The surface of the endolysin from Microviridae sp. that the binder covers is a greasy, helical patch bordered by charge. Phenylalanines and leucines form its centre, arginines line one edge, and a loop with polar residues closes another side. The binder is a minibinder of 71 residues that lays two helices across this patch.

Target, endolysin: MLILTKFFSDFAAGKFPNLTLFKEALQGHRQELDASNTSFERFIGKDLDTPIFDAPKRLAFPSYISSDAALRQHDRADYQQTDPRIAFFAAKLIELLRRQNIPFYVHAAFRTKEEQQDAYKRGVSKLVWPRAAHCQGKAVDIVHGTFHWQLTKQEWAFIGKVGKDLHFRMMQQVPKDQRWELQWGGDWSSPYDPAHWEIKHWQSHVIETTTAIPVRRTPRYILRHCAPSYVSAKSQ
Binder, starting sequence: MSEEDEEELELLADAAELIIAYYRQAIASGKVSEELAERYRAKIKALEEFVDAIDAFLRRVRRERRRRERR

Structure prediction before any mutation:
């Protein structure tokens, strides 16, 4: 509280704030949350050593990927109520694909009760609130920017391979007690759900209610990876 | 202000938003009392203001640098 007051005072006076106090305040929050297991923080703002994939040529859209429409797709989903582990995984997967001009975005992440019940009524989900991974903030649907779900099975298999390799590489750099297991819906036979990725064992808690977020805003640590030019535009 | 200072501020803003996400997951877990949840919501609001202040400060610094470089 006092640190924020000092920051606003220094900002109004045109002074550079004391970064040591900010770091100490943030460390206090980590201790309050017992969030010492946030080892993926080390990957924020850093490239992973990843191979160049032999990608299906049809998926590359070099003109679309830089468009305003493609950038705005990254504001669709509710990342703010999504577990940072799966949200960050999605951001990194999108980053890797973007390096090869393949536009992907998160179509759905956290779902409210209303959103999940609508998905159930439309047959998009076989689960009612609150029994879906999306309702627990433990899942993301990641789709192509122009084709959405309309990829071939081989094209989806390519995405699955990239995502699994990414997750494996990330976990190799994380202490064993902080590793988490990934599930991909493309491995499922009934239903086959290749856009869907989730944290395995998400069913440990069932959220009875949700808090509405008045304005959806994709966090900086997500945009830095999936749409860095969008972060720069918002900072200008 | 150096570009290194700007990068450090950006990384602190990233860390703050990550902490916000953890507070939200804690509230959603159902394992905290309503009294603690309200305290966490206050912390979230304060951290959001912190991030917004960093963004505003960086926008101003970068705009002024671009103006000087046009001379």
């Amino acid at each position: 509280m006092l640190i924020l007051t000092k920051f606003f005072s220094d900002f109004a006076a045109g002074k550079f704030p004391n970064l040591t106090l900010f770091k100490e305040a943030l460390q206090g929050h980590r201790q309050e949350l017992d969030a010492s297991n946030t080892s993926f923080e080390r990957f924020i703002g850093k490239d992973l050593d990843t191979p160049i994939f032999d990608a299906p040529k049809r998926l590359a859209f070099p003109s679309y990927i830089s468009s305003d429409a493609a950038l705005r797709q990254h504001d669709r989903a509710d990342y703010q109520q999504t577990d940072p582990r799966i949200a960050f995984f999605a951001a990194k997967l999108i980053e890797l694909l973007r390096r090869q001009n393949i536009p992907f975005y998160v179509h759905a992440a956290f779902r409210t009760k209303e959103e999940q019940q609508d998905a159930y009524k439309r047959g998009v989900s076989k689960l009612v609130w609150p029994r879906a991974a999306h309702c627990q903030g433990k899942a993301v649907d990641i789709v192509h920017g122009t084709f959405h779900w309309q990829l071939t099975k081989q094209e989806w298999a390519f995405i699955g391979k990239v995502g699994k390799d990414l997750h494996f590489r990330m976990m190799q750099q994380v202490p064993k007690d902080q590793r988490w297991e990934l599930q991909w819906g493309g491995d499922w036979s009934s239903p086959y759900d290749p856009a869907h990725w989730e944290i395995k064992h998400w069913q440990s808690h069932v959220i009875e209610t949700t808090t509405a977020i008045p304005v959806r805003r994709t966090p900086r640590y997500i945009l830095r990876h999936c749409a860095p030019s969008y972060v720069s535009a918002k900072s200008q | 202000m150096s570009e290194e200072d700007e990068e450090e501020l950006e990384l602190l803003a990233d860390a703050a938003e990550l902490i916000i996400a953890y507070y939200r997951q804690a509230i959603a877990s159902g394992k905290v009392s309503e009294e603690l949840a309200e305290r966490y919501r206050a912390k979230i609001k304060a951290l959001e203001e912190f991030v917004d202040a960093i963004d505003a400060f960086l926008r101003r610094v970068r705009r002024e640098r671009r103006r000087r470089e046009r001379r």

At the start, the binder's Leu9 and Phe57 pack on the target's Phe16, and its Phe50 on Leu4 and Phe22. The binder's Glu10, Asp14 and Asp55 form salt bridges with the target's Arg220. Structures and binding effects alike are computed here, not measured; plausible as they are, they remain predictions. Each design is compared with the parent sequence, the best one so far.

### Design 1: p.Leu18Glu

Against the target, the p.Leu18Glu variant is predicted to perform far worse than the parent sequence, which stays unchanged. Leu18 lies in helix 1 and packs on the target's Phe40, Glu41, Pro84 and Tyr221. With glutamate there, the model gives no pose reliable enough to read new contacts from. A likely reason is that the mutation puts a negative charge where a greasy side chain sat, close to the target's own Glu41.

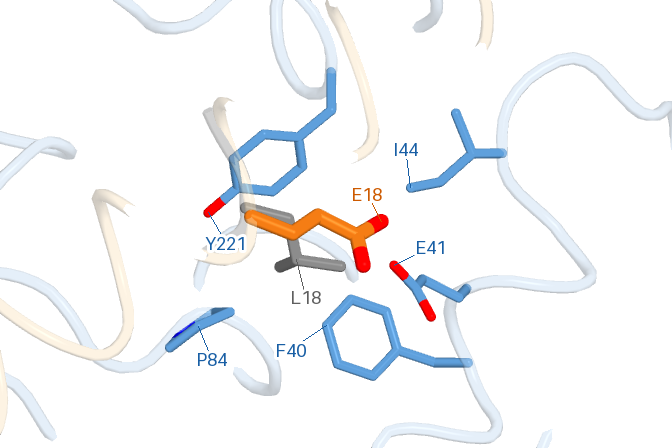
Binder p.Leu18Glu laid onto the earlier design's pose, with the old side chain gray, the new one orange and target residues, among them Phe40, Glu41 and Tyr221, blue. The close-ups each come from a single predicted structure, whose polar contacts are dashed; the text goes by what most predictions agree on, which may be fewer bonds.

### Design 2: p.Leu9Lys

The p.Leu9Lys form of the binder is predicted to grip the target far less tightly, and the parent sequence is kept. Leu9, in helix 1, packs on the target's Phe16. No trustworthy pose emerges for the lysine form, so its contacts stay unknown. Probably a charged side chain is a poor substitute for leucine against an aromatic ring.

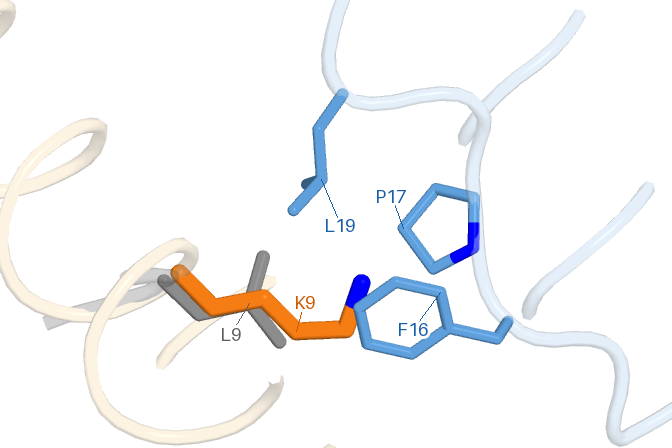
Binder p.Leu9Lys laid onto the earlier design's pose, near the target's Phe16, Pro17 and Leu19.

### Design 3: p.Tyr40Trp/p.Leu47Phe/p.Arg59Pro

My guess, from the predictions, is that p.Tyr40Trp/p.Leu47Phe/p.Arg59Pro weakens binding severely; none of the three mutations is carried forward. All sit in helix 2. In the parent sequence, Tyr40 hydrogen-bonds to the target's Glu32, Leu47 packs on His29, and Arg59 packs on Ser235 and Gln236. The new pose is too uncertain to show what replaces these contacts. Proline tends to disrupt helices, which may contribute, but the three mutations cannot be separated.

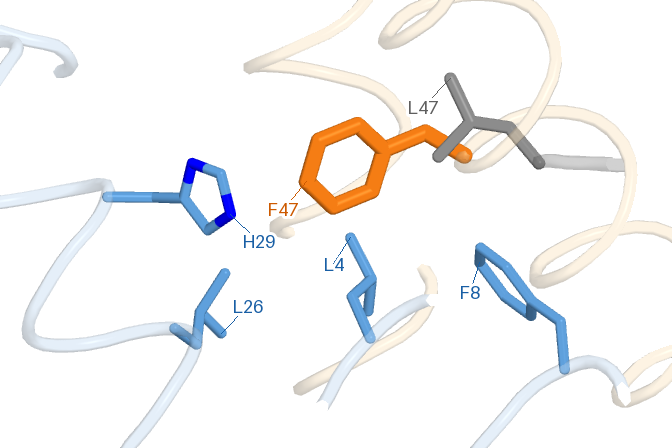
Binder p.Leu47Phe beside the target's Leu4, Phe8, Leu26 and His29.

### Design 4: p.Tyr40Leu/p.Arg63Thr

Against the target, the p.Tyr40Leu/p.Arg63Thr variant is predicted to perform far worse than the parent sequence, which again stands. Tyr40 both hydrogen-bonds to and packs on the target's Glu32, whereas Arg63, further along helix 2, has no steady partner on the target. The model does not settle on a binding pose. Leucine cannot make a side-chain hydrogen bond to Glu32, and that may be part of the loss, though Thr63 changes at the same time.

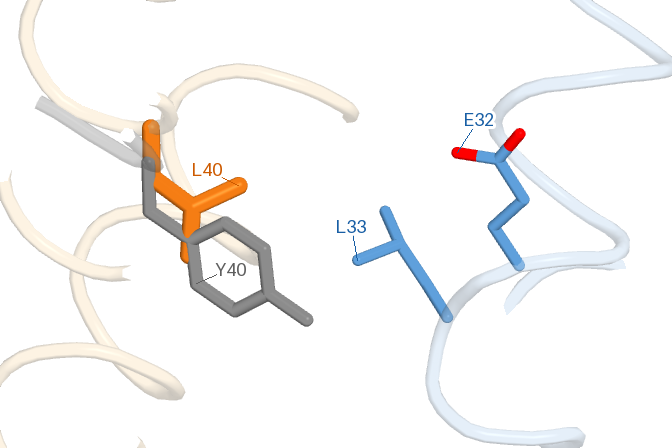
Binder p.Tyr40Leu near the target's Glu32 and Leu33.

### Design 5: p.Ala28Leu

The p.Ala28Leu form of the binder is predicted to grip the target more tightly, and it becomes the parent sequence. Ala28, near the end of helix 1, only grazes the target's Ile207. Leu28 packs on Gln81 and Phe110 instead. The binder's Glu17 loses its salt bridge with the target's Arg217, yet the design still gains, presumably because the larger, greasy side chain buries more surface.

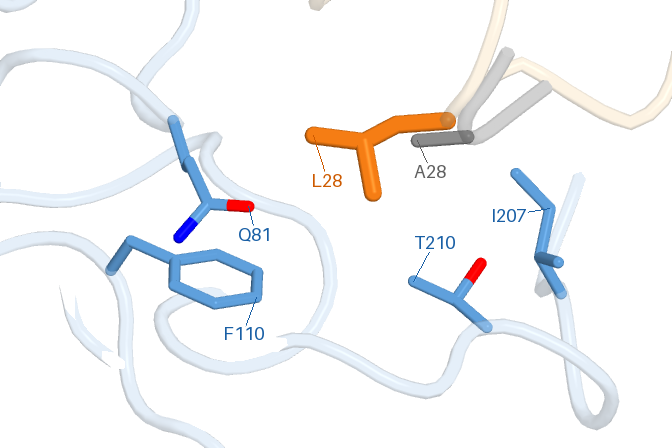
Binder p.Ala28Leu with the target's Gln81, Phe110, Ile207 and Thr210.

### Design 6: p.Ala21Phe/p.Ala26Glu/p.Glu49Ala

My guess is that p.Ala21Phe/p.Ala26Glu/p.Glu49Ala weakens binding, as the model predicts, so Leu28 alone is kept. In helix 1, Ala21 packs on the target's Pro84; Phe21 keeps that contact and adds Thr82 and Asp83. Residue 26 makes only slight contact with Leu33 before and after. In helix 2, Ala49 packs on Phe8, which Glu49 hardly meets. Elsewhere, the binder's Gln25 leaves Asp83 and Leu28 leaves Phe110. The contacts show both gains and losses and do not explain the result.

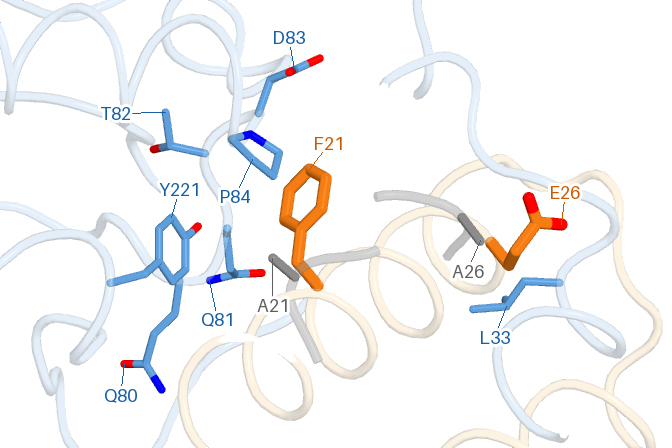
Binder p.Ala21Phe and p.Ala26Glu, with target residues including Leu33, Thr82, Asp83 and Pro84.

### Design 7: p.Leu18Glu/p.Ala26Glu/p.Arg39Lys

Against the target, the p.Leu18Glu/p.Ala26Glu/p.Arg39Lys variant is predicted to perform far worse than the parent sequence, which remains in place. Leu18 now packs on the target's Phe40 and Glu41, Ala26 lies at the margin of Leu33, and Arg39 has no steady contact. No dependable pose is found for the variant. The drop resembles that of p.Leu18Glu alone on the starting sequence, so Glu18 is a plausible cause, but this combination does not prove it.

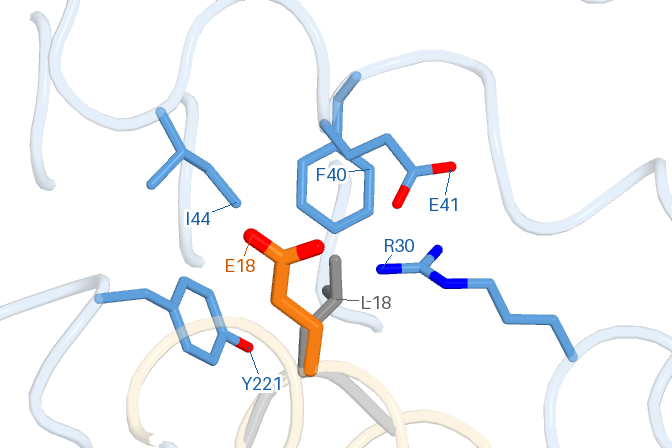
Binder p.Leu18Glu laid onto the earlier design's pose, near the target's Arg30, Phe40, Glu41, Ile44 and Tyr221.

### Design 8: p.Arg24His/p.Asp55Thr

The p.Arg24His/p.Asp55Thr form of the binder is predicted to grip the target about as tightly, and the parent sequence is not replaced. In helix 1, Arg24 packs on the target's Gln80; His24 reaches Gln80 and Gln81. In helix 2, Asp55 has a salt bridge with Arg220, and Thr55 a hydrogen bond to it. Glu17 regains its salt bridge with Arg217, while the binder's Ser29 loses a backbone hydrogen bond to His205 and Phe57 its packing on Phe16. These changes may roughly cancel.

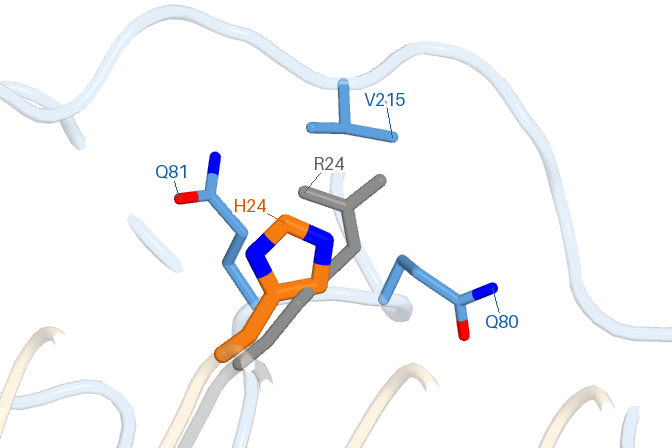
Binder p.Arg24His with the target's Gln80, Gln81 and Val215.

### Design 9: p.Ala15Asp/p.Ala21Phe

My guess is that p.Ala15Asp/p.Ala21Phe strengthens binding, as predicted, and both mutations enter the parent sequence. In helix 1, Ala15 only skims the target's Leu26 and Arg30. Asp15 forms a salt bridge with Arg30, packs on Ser39 and hydrogen-bonds to the backbone of Phe40. Phe21 again packs on Thr82, Asp83 and Pro84. Glu17 recovers its salt bridge with Arg217, though Asp14 loses the one with Arg220. Pairing a negative side chain with Arg30 probably helps, but Phe21 arrives with it, so the credit stays shared.

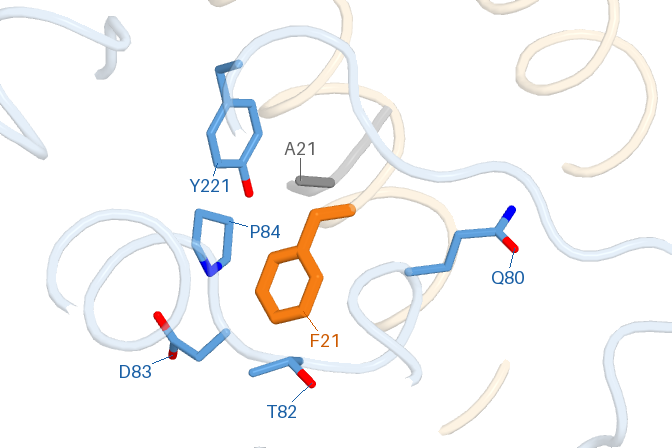
Binder p.Ala21Phe among the target's Gln80, Thr82, Asp83, Pro84 and Tyr221.

### Design 10: p.Asp15Val/p.Ala53Ile/p.Ile54Met

Against the target, the p.Asp15Val/p.Ala53Ile/p.Ile54Met variant is predicted to perform far worse than the parent sequence, which is retained. Val15 packs on the target's Leu26 but gives up Asp15's contacts with Arg30, Ser39 and Phe40. In helix 2, Ile53 keeps Phe8 and loses Phe11, while Met54 trades Phe11 for Phe7 and Pro17. Valine cannot pair with the charge of Arg30, a likely part of the loss, although the helix 2 mutations may matter too.

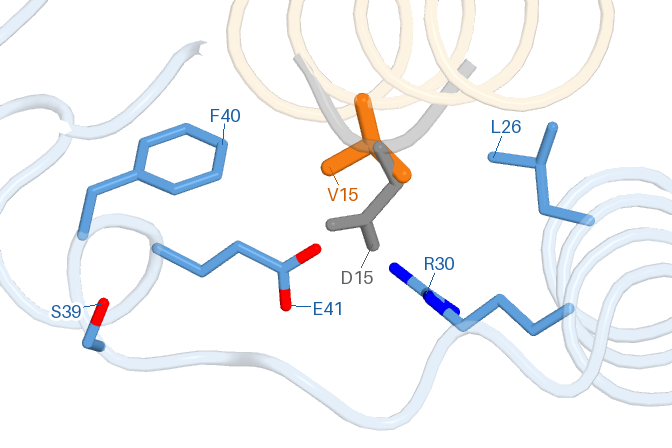
Binder p.Asp15Val near the target's Leu26, Arg30, Ser39, Phe40 and Glu41.

### Design 11: p.Gln25Met

The p.Gln25Met form of the binder is predicted to grip the target less tightly, so glutamine stays. Gln25, in helix 1, touches the target's Ile207 only lightly. Met25 packs on Phe43, Pro84 and Arg85, but the whole binder shifts. Phe21 gains Tyr221 and Tyr22 gains Ser39 and Phe40, whereas Glu10 loses its salt bridge with Arg224 and Asp14 its packing on Phe40. The new greasy contacts perhaps do not repay the lost charge pairing.

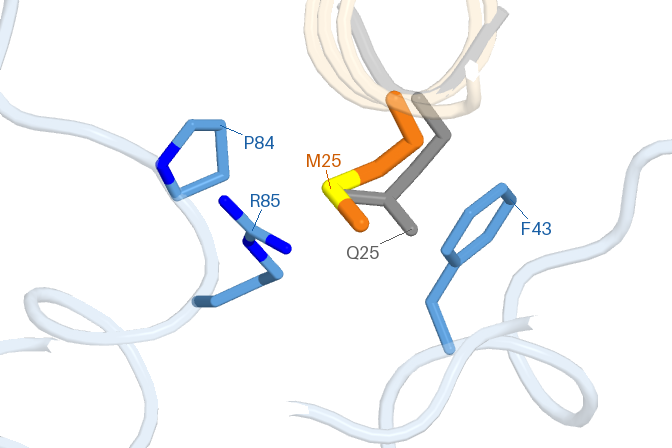
Binder p.Gln25Met in its new pose, with the old binder laid onto it, beside the target's Phe43, Pro84 and Arg85.

### Design 12: p.Asp15Ile/p.Tyr23Gln/p.Arg59Met

My guess is that p.Asp15Ile/p.Tyr23Gln/p.Arg59Met weakens binding greatly, in line with the prediction, and the parent sequence holds. Ile15 merely brushes the target's Leu33, and the salt bridge with Arg30 is gone. Tyr23, in helix 1, hydrogen-bonds to His29 and packs on His29, Glu32 and Leu33; Gln23 has only a hydrogen bond to Glu32. In helix 2, Arg59 hydrogen-bonds to the backbone of Val231 and packs on Ser235, but Met59 finds no steady contact. Loss of polar and charged partners fits the outcome, without showing which mutation costs most.

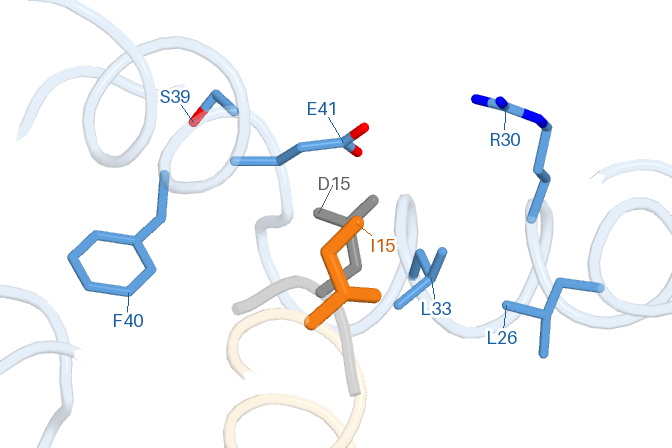
Binder p.Asp15Ile near target residues including Leu26, Arg30, Leu33 and Phe40.

### Design 13: p.Leu11Glu/p.Leu18Glu/p.Val32Ile

Against the target, the p.Leu11Glu/p.Leu18Glu/p.Val32Ile variant is predicted to perform worse than the parent sequence, which carries on. In helix 1, Leu11 packs on the target's Glu41, and Glu11 on Lys46. Leu18 packs on Thr38, Ser39, Phe43 and Pro84; Glu18 exchanges them for a salt bridge with Arg30. Residue 32, in the loop, has no steady contact either way. Asp15 also loses its hydrogen bond to the backbone of Phe40. One new salt bridge may not make up for the lost packing.

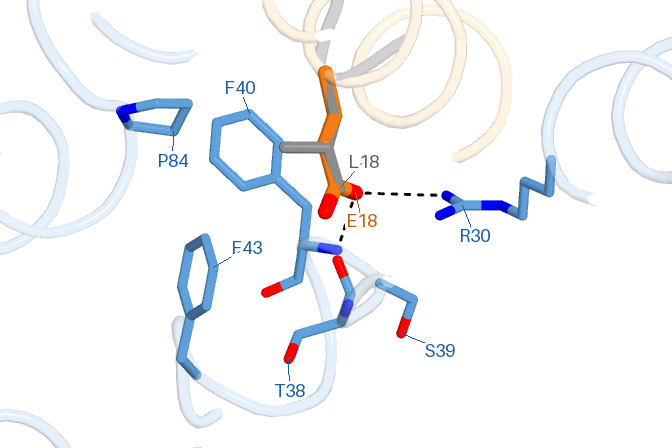
Binder p.Leu18Glu with target residues including Arg30, Thr38, Ser39, Phe43 and Pro84.

### Design 14: p.Tyr22Met/p.Ala26Glu/p.Arg39Lys

The p.Tyr22Met/p.Ala26Glu/p.Arg39Lys form of the binder is predicted to grip the target more tightly, and all three mutations join the parent sequence. Tyr22, in helix 1, packs on the target's Leu33 and Thr38; Met22 keeps Leu33 and takes up Ala35. Glu26 still has only a fleeting contact with Leu33, and residue 39 has none that lasts. Arg24 gains a hydrogen bond to Gln80 and packing on Val215. Methionine's nonpolar side chain suits Leu33 and Ala35, which may help, but the mutations are not tested apart.

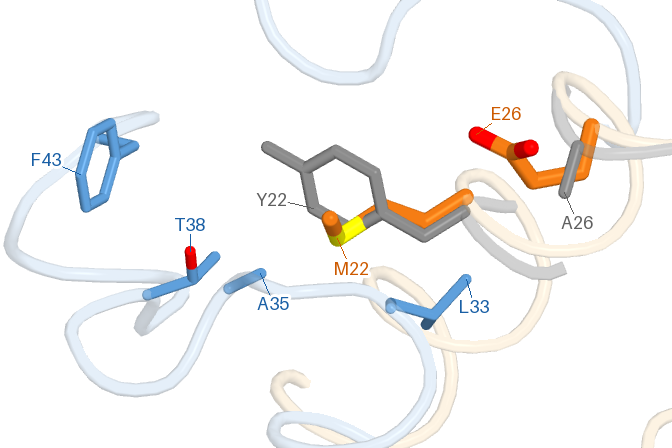
Binder p.Tyr22Met and p.Ala26Glu near the target's Leu33, Ala35, Thr38 and Phe43.

### Design 15: p.Asp14Tyr/p.Leu28Phe/p.Leu36Ile

My guess is that p.Asp14Tyr/p.Leu28Phe/p.Leu36Ile weakens binding heavily, as the model predicts, and none of it is kept. Asp14 packs on the target's Phe40 and has a salt bridge with Arg224; Tyr14 packs on Arg220, Tyr221 and Arg224 without that charge pairing. Leu28 packs on Gln81, Phe110 and Ala212, while Phe28 moves to Thr82, Asp83 and Pro84. Residue 36 has no steady contact in either form. The binder shifts, and Glu10 and Asp15 lose polar contacts as well. Removing a negative charge beside arginines probably hurts, though Phe28 may share the blame.

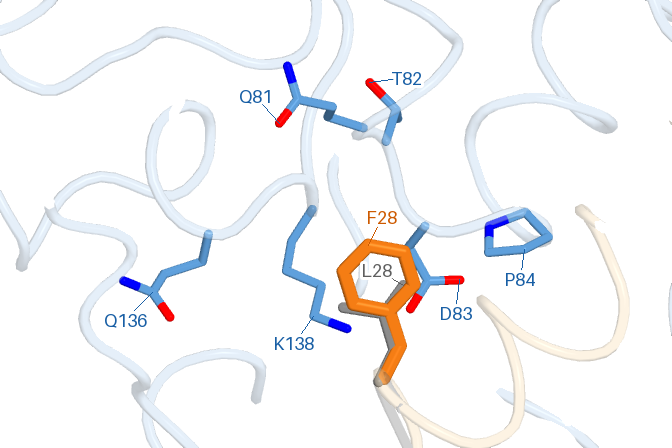
Binder p.Leu28Phe in its new pose, with the old binder laid onto it, near target residues including Gln81, Asp83 and Pro84.

### The resulting binder

The best sequence overall is that of design 14, predicted to bind far better than the start. It carries p.Ala15Asp/p.Ala21Phe/p.Tyr22Met/p.Ala26Glu/p.Ala28Leu/p.Arg39Lys.

Binder, final sequence: MSEEDEEELELLADDAELIIFMYRQEILSGKVSEELAEKYRAKIKALEEFVDAIDAFLRRVRRERRRRERR

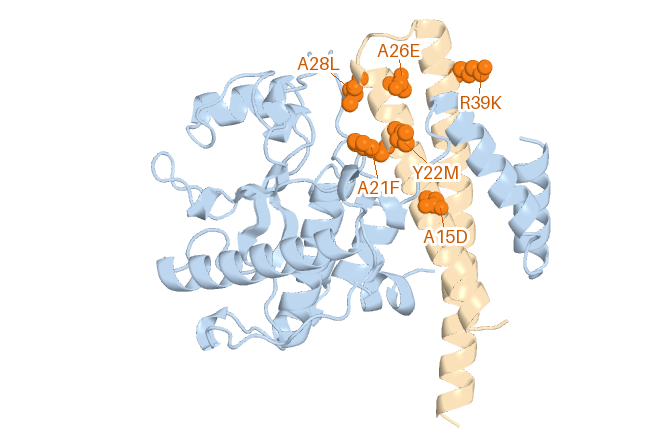
The whole final complex, with the target pale blue, the binder pale orange and the side chains that differ from the start shown as orange spheres.

### What this target wants from a binder

The predictions favor a greasy core on helix 1. Leucine suits position 9, against the target's Phe16, and position 18, near Phe40: lysine at 9 and glutamate at 18 each fail alone, and glutamate at 18 fails again in two combinations. Leucine at 28 is the one gain isolated to a single mutation; phenylalanine there appears only in a losing combination.

Around this core, the predictions favor negative side chains facing the target's arginines. Aspartate at 15 pairs with Arg30, and both greasy replacements accompany large losses, though never alone. Glu10 and Asp14 face Arg224 in the final model. At 55, threonine in place of aspartate comes with little change, so a charge may not be essential there.

Tyrosine at 40, which hydrogen-bonds to Glu32, is best left in place, since tryptophan and leucine both appear in failed combinations. Glutamine at 25 is preferable to methionine. Phenylalanine at 21 and glutamate at 26 occur in both better and worse designs, so their own effects remain open. The main things to avoid are charge in the greasy core and greasy side chains where an arginine needs a partner.